The starting design is a 79-residue minibinder that lays its first two helices against dihydrofolate reductase, from a bacterium of the Terrabacteria group. Nothing here has been tested at the bench: structures and effects on binding alike are model predictions.

Target sequence: MENLSLIAAVGENGELGYNNSLIWRIREDLQFYKEMTMGKKIIMGRKTLESMPLKALEGRQPIVLTSKPLENCTNLEVYHDLDSLLNYISETNTEFMVVGGSKVYEQLLPYVQIMYLTEIKREAYADSFFPYFDKEEWNITEIGDFLDNNVPYVRNKYVRKRSKIRQWEN

Starting binder: MRLITLKEIKHAARTLAFENEQLAGAVSAAAIELKEQNPGAPDPDETTMSVEELLRMVAERLGTEHADLLDRAIARALQ

This is the structural model for those sequences.
Amino acid sequence: MENLSLIAAVGENGELGYNNSLIWRIREDLQFYKEMTMGKKIIMGRKTLESMPLKALEGRQPIVLTSKPLENCTNLEVYHDLDSLLNYISETNTEFMVVGGSKVYEQLLPYVQIMYLTEIKREAYADSFFPYFDKEEWNITEIGDFLDNNVPYVRNKYVRKRSKIRQWEN
Amino acid sequence: MRLITLKEIKHAARTLAFENEQLAGAVSAAAIELKEQNPGAPDPDETTMSVEELLRMVAERLGTEHADLLDRAIARALQ
């Protein structure tokens, strides 16, 4: 889907988190996240919403994909199934950014056109991982080189090849 | 005795994370421990442990409640 993008910071083996917390806290990457999500609709799971400080939501429109009810969420966009969310995305002329966690990444990745991945050159204990994907389905452009940092990383922009774009149909 | 490489253990942890996060965490911890036991290995991803040792390490962390799921994940990782 042309209006659906994804942003994540991943370790060498796809590590996202441990015990409902990010493994690496990188100030430059936090700034990049803020710039890429500001003014957009951001798609997340229940655990990601519960772990976010309110400051991280300011200026963004959160959308939650969850199978469980959310109480007292009158100002929150909530979807209980993937097909309903995909219909909304297909009918809405705005940009959507998937921001996690691992299950939401897995469910939406087949429909994502662009991924912004901060690829951290470290391994860690993790219980949350980014889904496997086939790099040959993507055109990859390095958009940042931070290998000189204490926690070294690169940033890559992945654009899905036209022959590999999955279509959503009602 | 069946052997599993570090690469295969990391693969198992990553795929398990979408079925059982506690199990994925325990398998991920076993992978780190194997790497730490083999410092300076020229190809760390090819270092091995026995499947039996992996099962024992996970059982020490979580017991055997998830043994069937772990067995299937190991089988998938070994092809």

The site is mostly a stretch of loop and strand running from the target's Glu123 to Tyr132. The binder's first helix places Arg14 against the target's Phe129 and the backbone just beyond it, while the second helix lies along the target's Tyr125 to Asp127. Each variant changes the binder and is compared with the running best, initially this design.

## Lys14 and Leu21

With lysine in place of Arg14 and leucine in place of Glu21, predicted affinity decreases sharply. No reliable pose emerges. Arg14 hydrogen-bonds to the target's backbone at Phe130 and Pro131, which lysine's smaller tip may struggle to match. Leucine also gives up Glu21's salt bridge to the target's Lys47, so either change could be responsible.

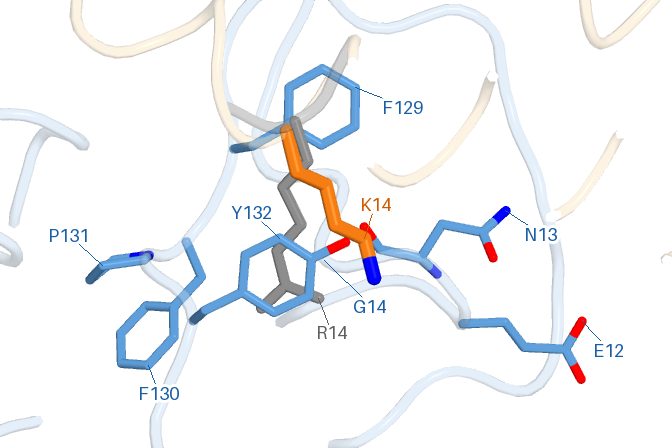
Lysine in place of Arg14, overlaid on the earlier pose near the target's Phe129 to Tyr132, with the old side chain gray, the new one orange and target residues blue. The close-ups each come from a single predicted structure, whose polar contacts are dashed; only those that persist from model to model count as bonds in the text.

## Leu10 and Pro17

Leucine in place of Lys10, with proline in place of Ala17, underperforms badly in silico. The model cannot place it with confidence. Leucine cannot keep Lys10's salt bridge to the target's Glu123, and proline may distort the first helix where it rests on the target's Phe129.

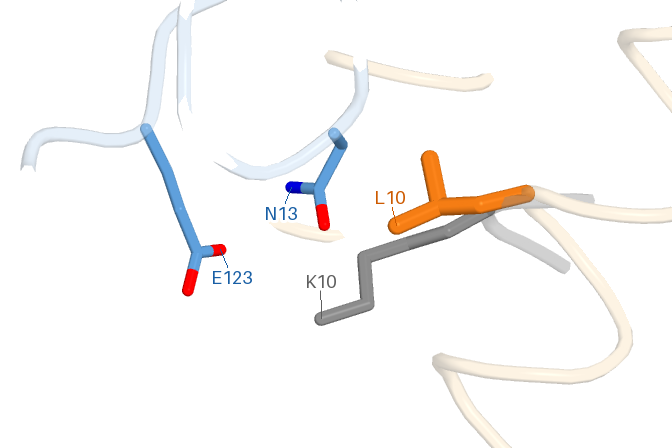
Leucine in place of Lys10, overlaid on the earlier pose beside the target's Asn13 and Glu123.

## Arg10 and Phe21

This variant has arginine in place of Lys10 and phenylalanine in place of Glu21, and comes out far behind in the prediction. Its pose is uncertain. Arginine preserves the positive charge, but phenylalanine brings an uncharged ring between the target's Lys47 and Asp127, plausibly a poor setting for it.

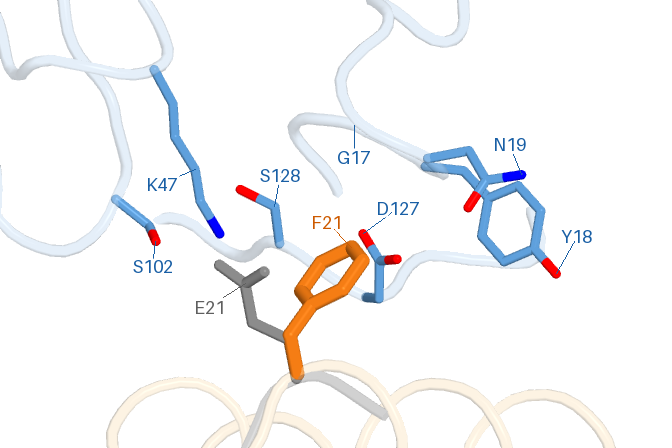
Phenylalanine in place of Glu21, overlaid on the earlier pose near the target's Lys47 and Asp127.

## Ser17 and Lys32

Serine in place of Ala17, together with lysine in place of Ile32, is inferior by the score. No dependable pose is found. Both original side chains lie on target rings, Ala17 on Phe129 and Ile32 on Tyr125, and more polar replacements may suit those surfaces less well.

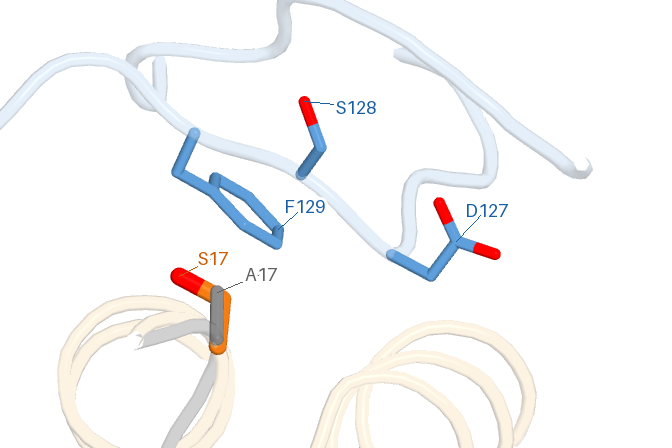
Serine in place of Ala17, beside the target's Asp127, Ser128 and Phe129.

## Ser17 and Asp33

With serine in place of Ala17 and aspartate in place of Glu33, predicted affinity increases, making this the running best. Ser17 rests on the target's Phe129 as alanine did, and neither acid at position 33 makes a lasting contact, so the contacts leave the gain unexplained. Since serine is tolerated here, Lys32 looks the likelier problem in the previous variant.

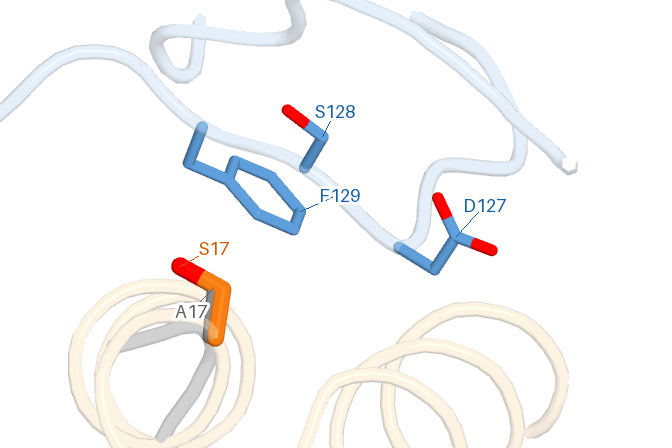
Serine in place of Ala17, with the target's Asp127 to Phe129.

## Arg11 and Leu32

Arginine in place of His11 and leucine in place of Ile32 come out behind in the prediction. His11 lies against the target's Tyr132 and hydrogen-bonds to it, whereas arginine finds no stable partner. Leu32 keeps contact with the target's Ala124 and also reaches Tyr125, but the binder's Glu21 loses its salt bridge. The lost polar contacts probably outweigh the extra packing.

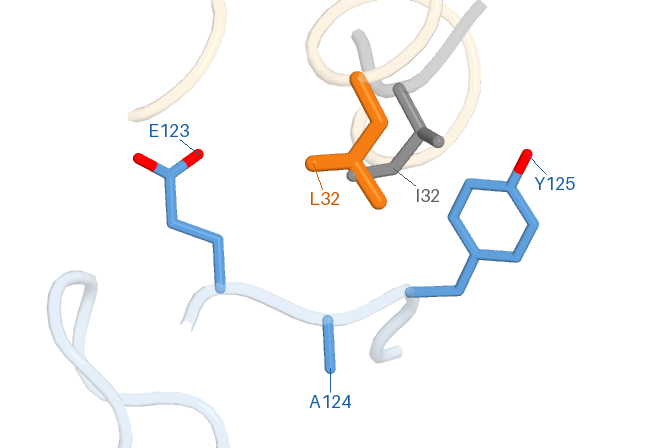
Leucine in place of Ile32, beside the target's Glu123, Ala124 and Tyr125.

## Arg10 and Asp21

A variant with arginine in place of Lys10 and aspartate in place of Glu21 underperforms in silico. Both salt bridges survive, to the target's Glu123 and Lys47, and the binder's Ser17 and Ala24 even gain packing. Arg10 does lack the hydrogen bond that Lys10 makes to the target's Asn13 in the running best, so side-chain geometry may matter as well as charge.

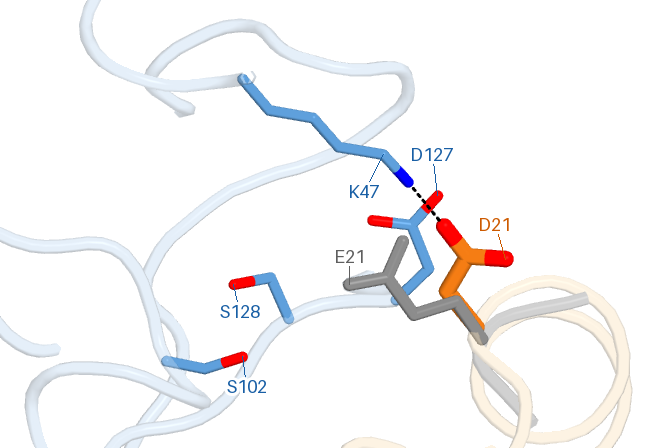
Aspartate in place of Glu21, near the target's Lys47 and Asp127.

## Lys25 and Met28

Putting lysine in place of Gly25 and methionine in place of Ser28 makes predicted affinity decrease steeply. The pose becomes unreliable. Gly25 only grazes the target's Tyr125 to Asp127, and a long side chain may not fit there. Methionine also gives up Ser28's hydrogen bond to the backbone of the target's Ala126.

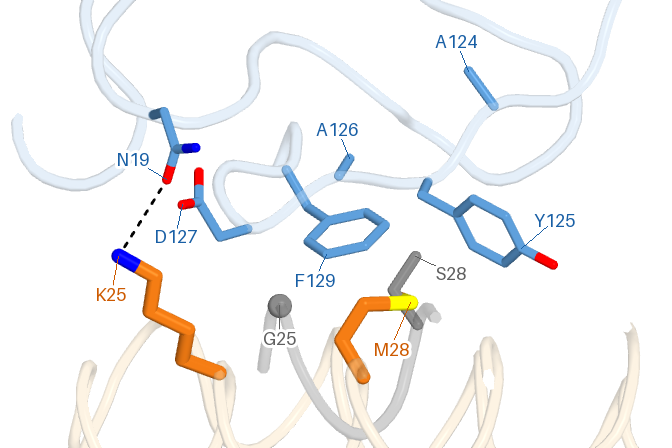
Methionine in place of Ser28 and lysine in place of Gly25, along the target's Ala124 to Asp127.

## Ile11 and Ser14

With isoleucine in place of His11 and serine in place of Arg14, the design is far inferior by the score. It has no convincing pose. Isoleucine cannot hydrogen-bond to the target's Tyr132, and serine is probably too short to reach the target backbone that Arg14 now holds at Asn13, Phe130 and Pro131.

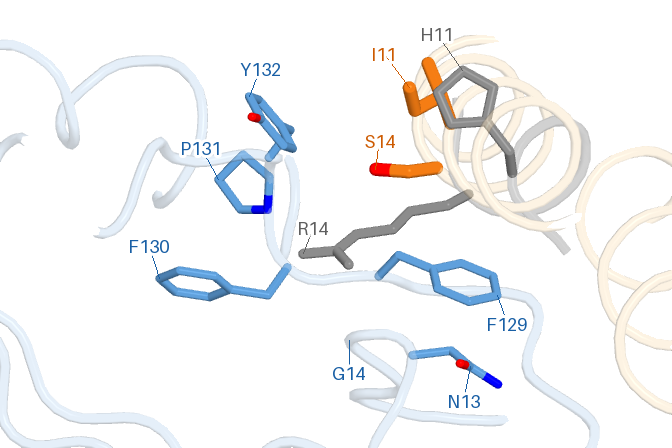
Serine in place of Arg14 and isoleucine in place of His11, near the target's Asn13 and Phe129 to Tyr132.

## Arg17 and Tyr18

Arginine in place of Ser17, paired with tyrosine in place of Phe18, comes out a long way behind in the prediction. The model settles on no clear placement. Arginine may crowd the target's Phe129, while tyrosine adds a hydroxyl to a ring already fitted against the target's Ser102, Glu106 and Pro131.

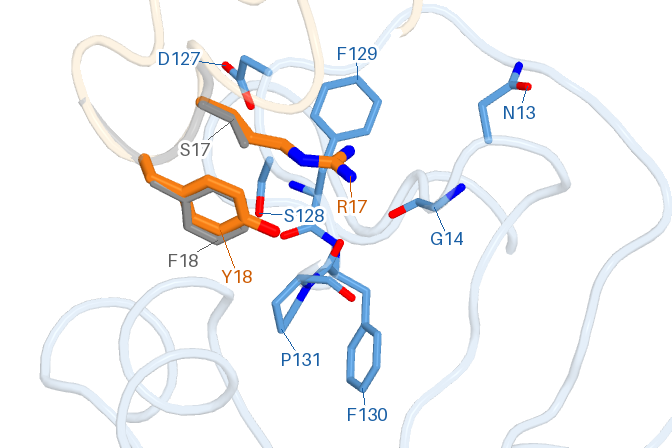
Tyrosine in place of Phe18 and arginine in place of Ser17, overlaid on the earlier pose near the target's Phe129 and Pro131.

## Lys14 and Ala28

Here lysine in place of Arg14 joins alanine in place of Ser28, and the variant underperforms heavily in silico. Its pose cannot be trusted. Alanine cannot bond to the target's Ala126 as serine does. Lysine at position 14 has again accompanied a lost pose, suggesting that charge alone cannot replace arginine's broad hydrogen-bonding group.

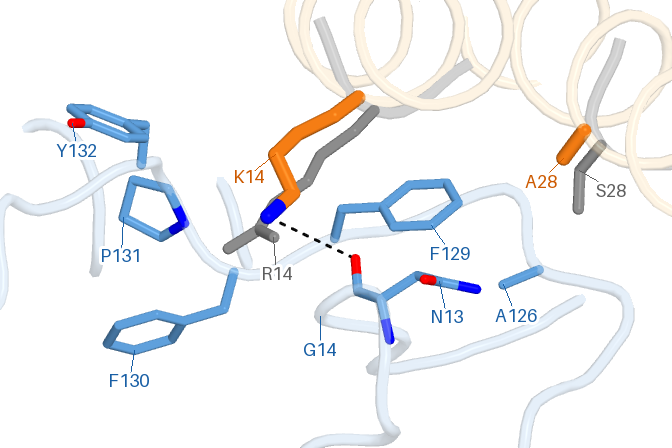
Lysine in place of Arg14 and alanine in place of Ser28, with the target's Ala126 and Phe129 to Tyr132.

## Phe26 and Phe28

With phenylalanine in place of both Ala26 and Ser28, predicted affinity increases greatly, and both changes enter the running best. Phe28 trades serine's backbone hydrogen bond for packing against the target's Asn13, Glu15 and Phe129. That broader contact is the likely source of the gain, although Phe26, which like alanine has no regular contact with the target, could help indirectly. The gain comes even as the binder's Asp45 moves near the target's like-charged Glu123.

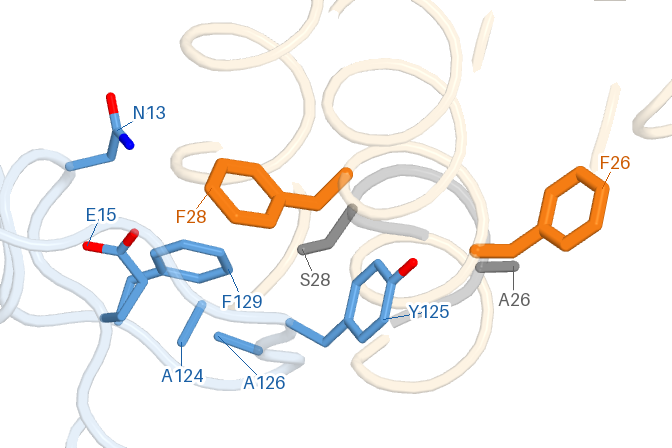
Phenylalanine in place of Ser28 and Ala26, with the target's Asn13, Glu15 and Phe129.

## Met14 and Ile29

Methionine in place of Arg14, with isoleucine in place of Ala29, is inferior by the score. Met14 still touches the target's Phe129 but loses arginine's backbone hydrogen bonds, and the binder's His11 lets go of the target's Tyr132. Ile29 keeps the target's Tyr125 and adds its Tyr18, yet the extra packing apparently cannot make up the loss.

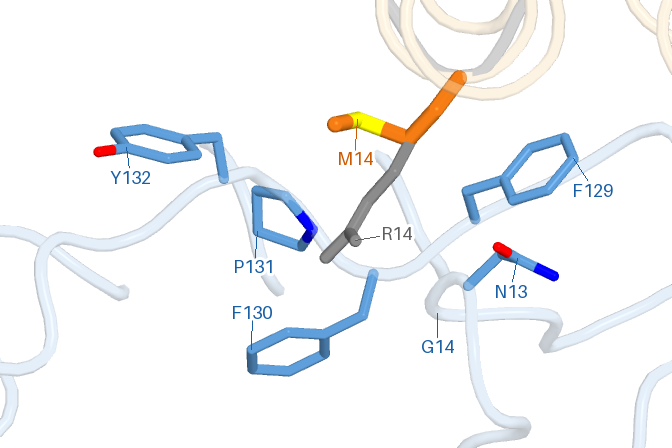
Methionine in place of Arg14, near the target's Asn13 and Phe129 to Tyr132.

## Arg10 and Asp35

Predicted affinity decreases markedly with arginine in place of Lys10 and aspartate in place of Lys35. No credible pose remains. Both lysines form salt bridges with the target's Glu123. Arg10 kept that bridge in an earlier variant, so suspicion falls mainly on Asp35, which sets acid against acid.

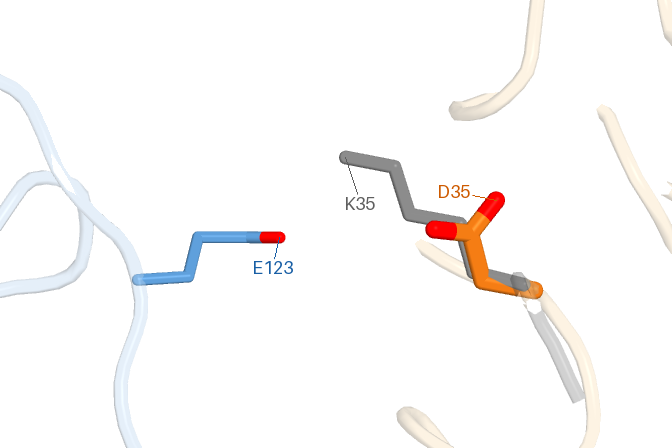
Aspartate in place of Lys35, overlaid on the earlier pose beside the target's Glu123.

## Tyr10 and Glu14

Tyrosine in place of Lys10 and glutamate in place of Arg14 leave the design far behind in the prediction. Its placement is unresolved. Tyrosine has no positive charge for the target's Glu123, and glutamate cannot donate hydrogen bonds to the backbone carbonyls that presumably receive arginine's.

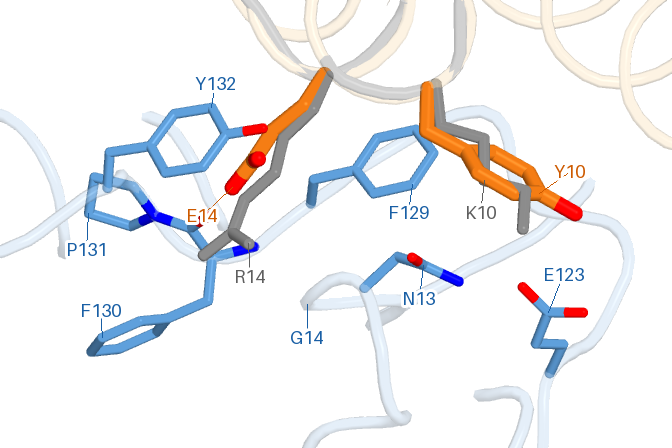
Glutamate in place of Arg14 and tyrosine in place of Lys10, overlaid on the earlier pose near the target's Glu123 and Phe129 to Tyr132.

## Glu28 and Tyr32

The variant with glutamate in place of Phe28 and tyrosine in place of Ile32 underperforms by a wide margin in silico. The model finds no secure pose. Glutamate removes the ring lying on the target's Phe129 and brings negative charge toward its Glu15. Tyrosine may also be too bulky where Ile32 meets the target's Ala124 and Tyr125.

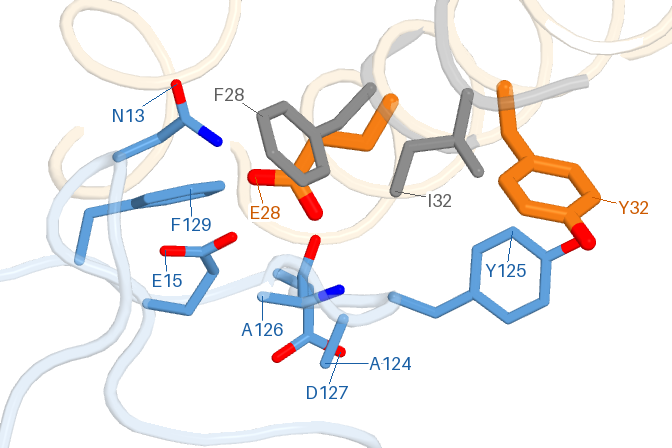
Glutamate in place of Phe28 and tyrosine in place of Ile32, overlaid on the earlier pose near the target's Glu15, Tyr125 and Phe129.

## Tyr17 and Glu18

Tyrosine in place of Ser17, alongside glutamate in place of Phe18, is greatly inferior by the score. The pose is again doubtful. Tyrosine, like arginine before it, may overfill the space beside the target's Phe129. Glutamate strips away Phe18's ring and would face the target's acidic Glu106.

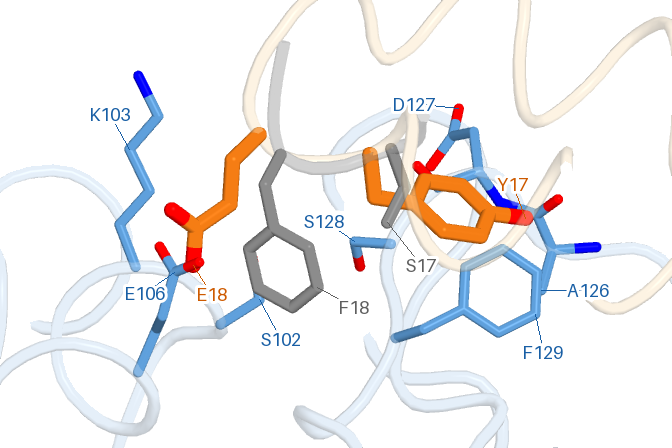
Tyrosine in place of Ser17 and glutamate in place of Phe18, overlaid on the earlier pose near the target's Glu106 and Phe129.

## Lys21 and Leu25

With lysine in place of Glu21 and leucine in place of Gly25, predicted affinity decreases substantially. In the running best, Glu21 no longer bridges to the target's Lys47 and sits near its like-charged Asp127. Lysine just swaps that repulsion for one with Lys47. Leu25 packs against the target's Tyr18, Ala126 and Asp127, but the binder's His11 loses its hydrogen bond to the target's Tyr132 and Arg14 no longer rests on that ring. The added bulk may be shifting the whole binder.

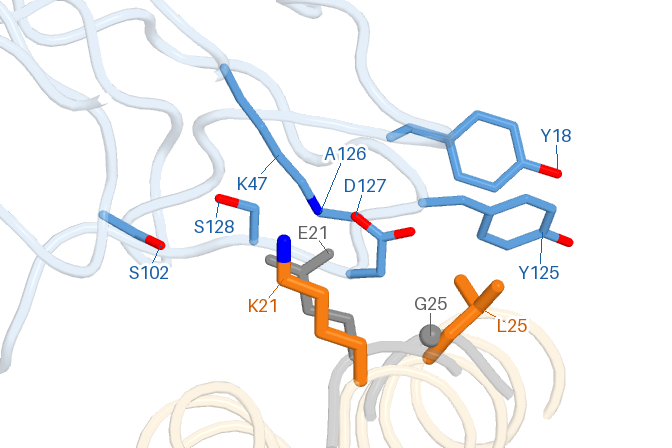
Lysine in place of Glu21 and leucine in place of Gly25, near the target's Tyr18, Lys47 and Asp127.

## What the target asks of a binder

The best design overall carries Ser17, Phe26, Phe28 and Asp33. It comes out far ahead of the start in the prediction, with a confidently modelled interface in which Asp33 now hydrogen-bonds to the target's Tyr125.

Final binder: MRLITLKEIKHAARTLSFENEQLAGFVFAAAIDLKEQNPGAPDPDETTMSVEELLRMVAERLGTEHADLLDRAIARALQ

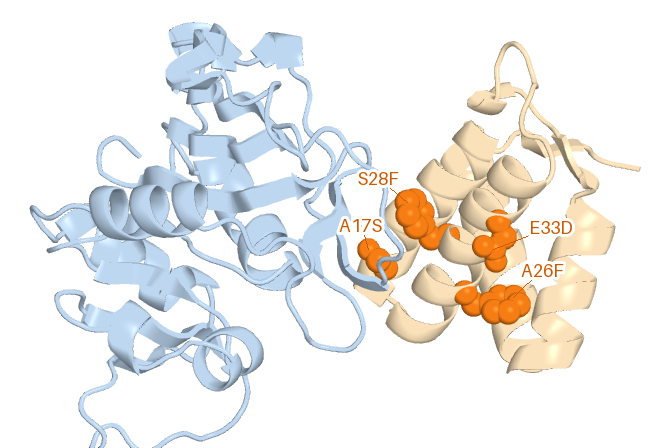
The final complex, with the target pale blue, the binder pale orange and side chains that differ from the start as orange spheres.

Changes came in pairs, so each position's role is an inference. On the binder's first helix, the predictions favor arginine at 14 to bond with the target's backbone, histidine at 11 against the target's Tyr132, a small residue at 17 beside its Phe129 and phenylalanine at 18 on its Pro131. Lysines at binder positions 10 and 35 complement the target's Glu123.

On the second helix, they favor phenylalanine at 28 against the target's Asn13, Glu15 and Phe129, glycine at 25, and alanine at 29 and isoleucine at 32 along the target's Tyr125. No replacement tried improves on the binder's Glu21, despite its acidic neighbor.

The predictions argue against acids facing the target's Glu15, Glu106 or Glu123, against proline or bulk at binder position 17, against long side chains at 25, and against extra packing that costs the hydrogen bonds of the binder's His11 and Arg14.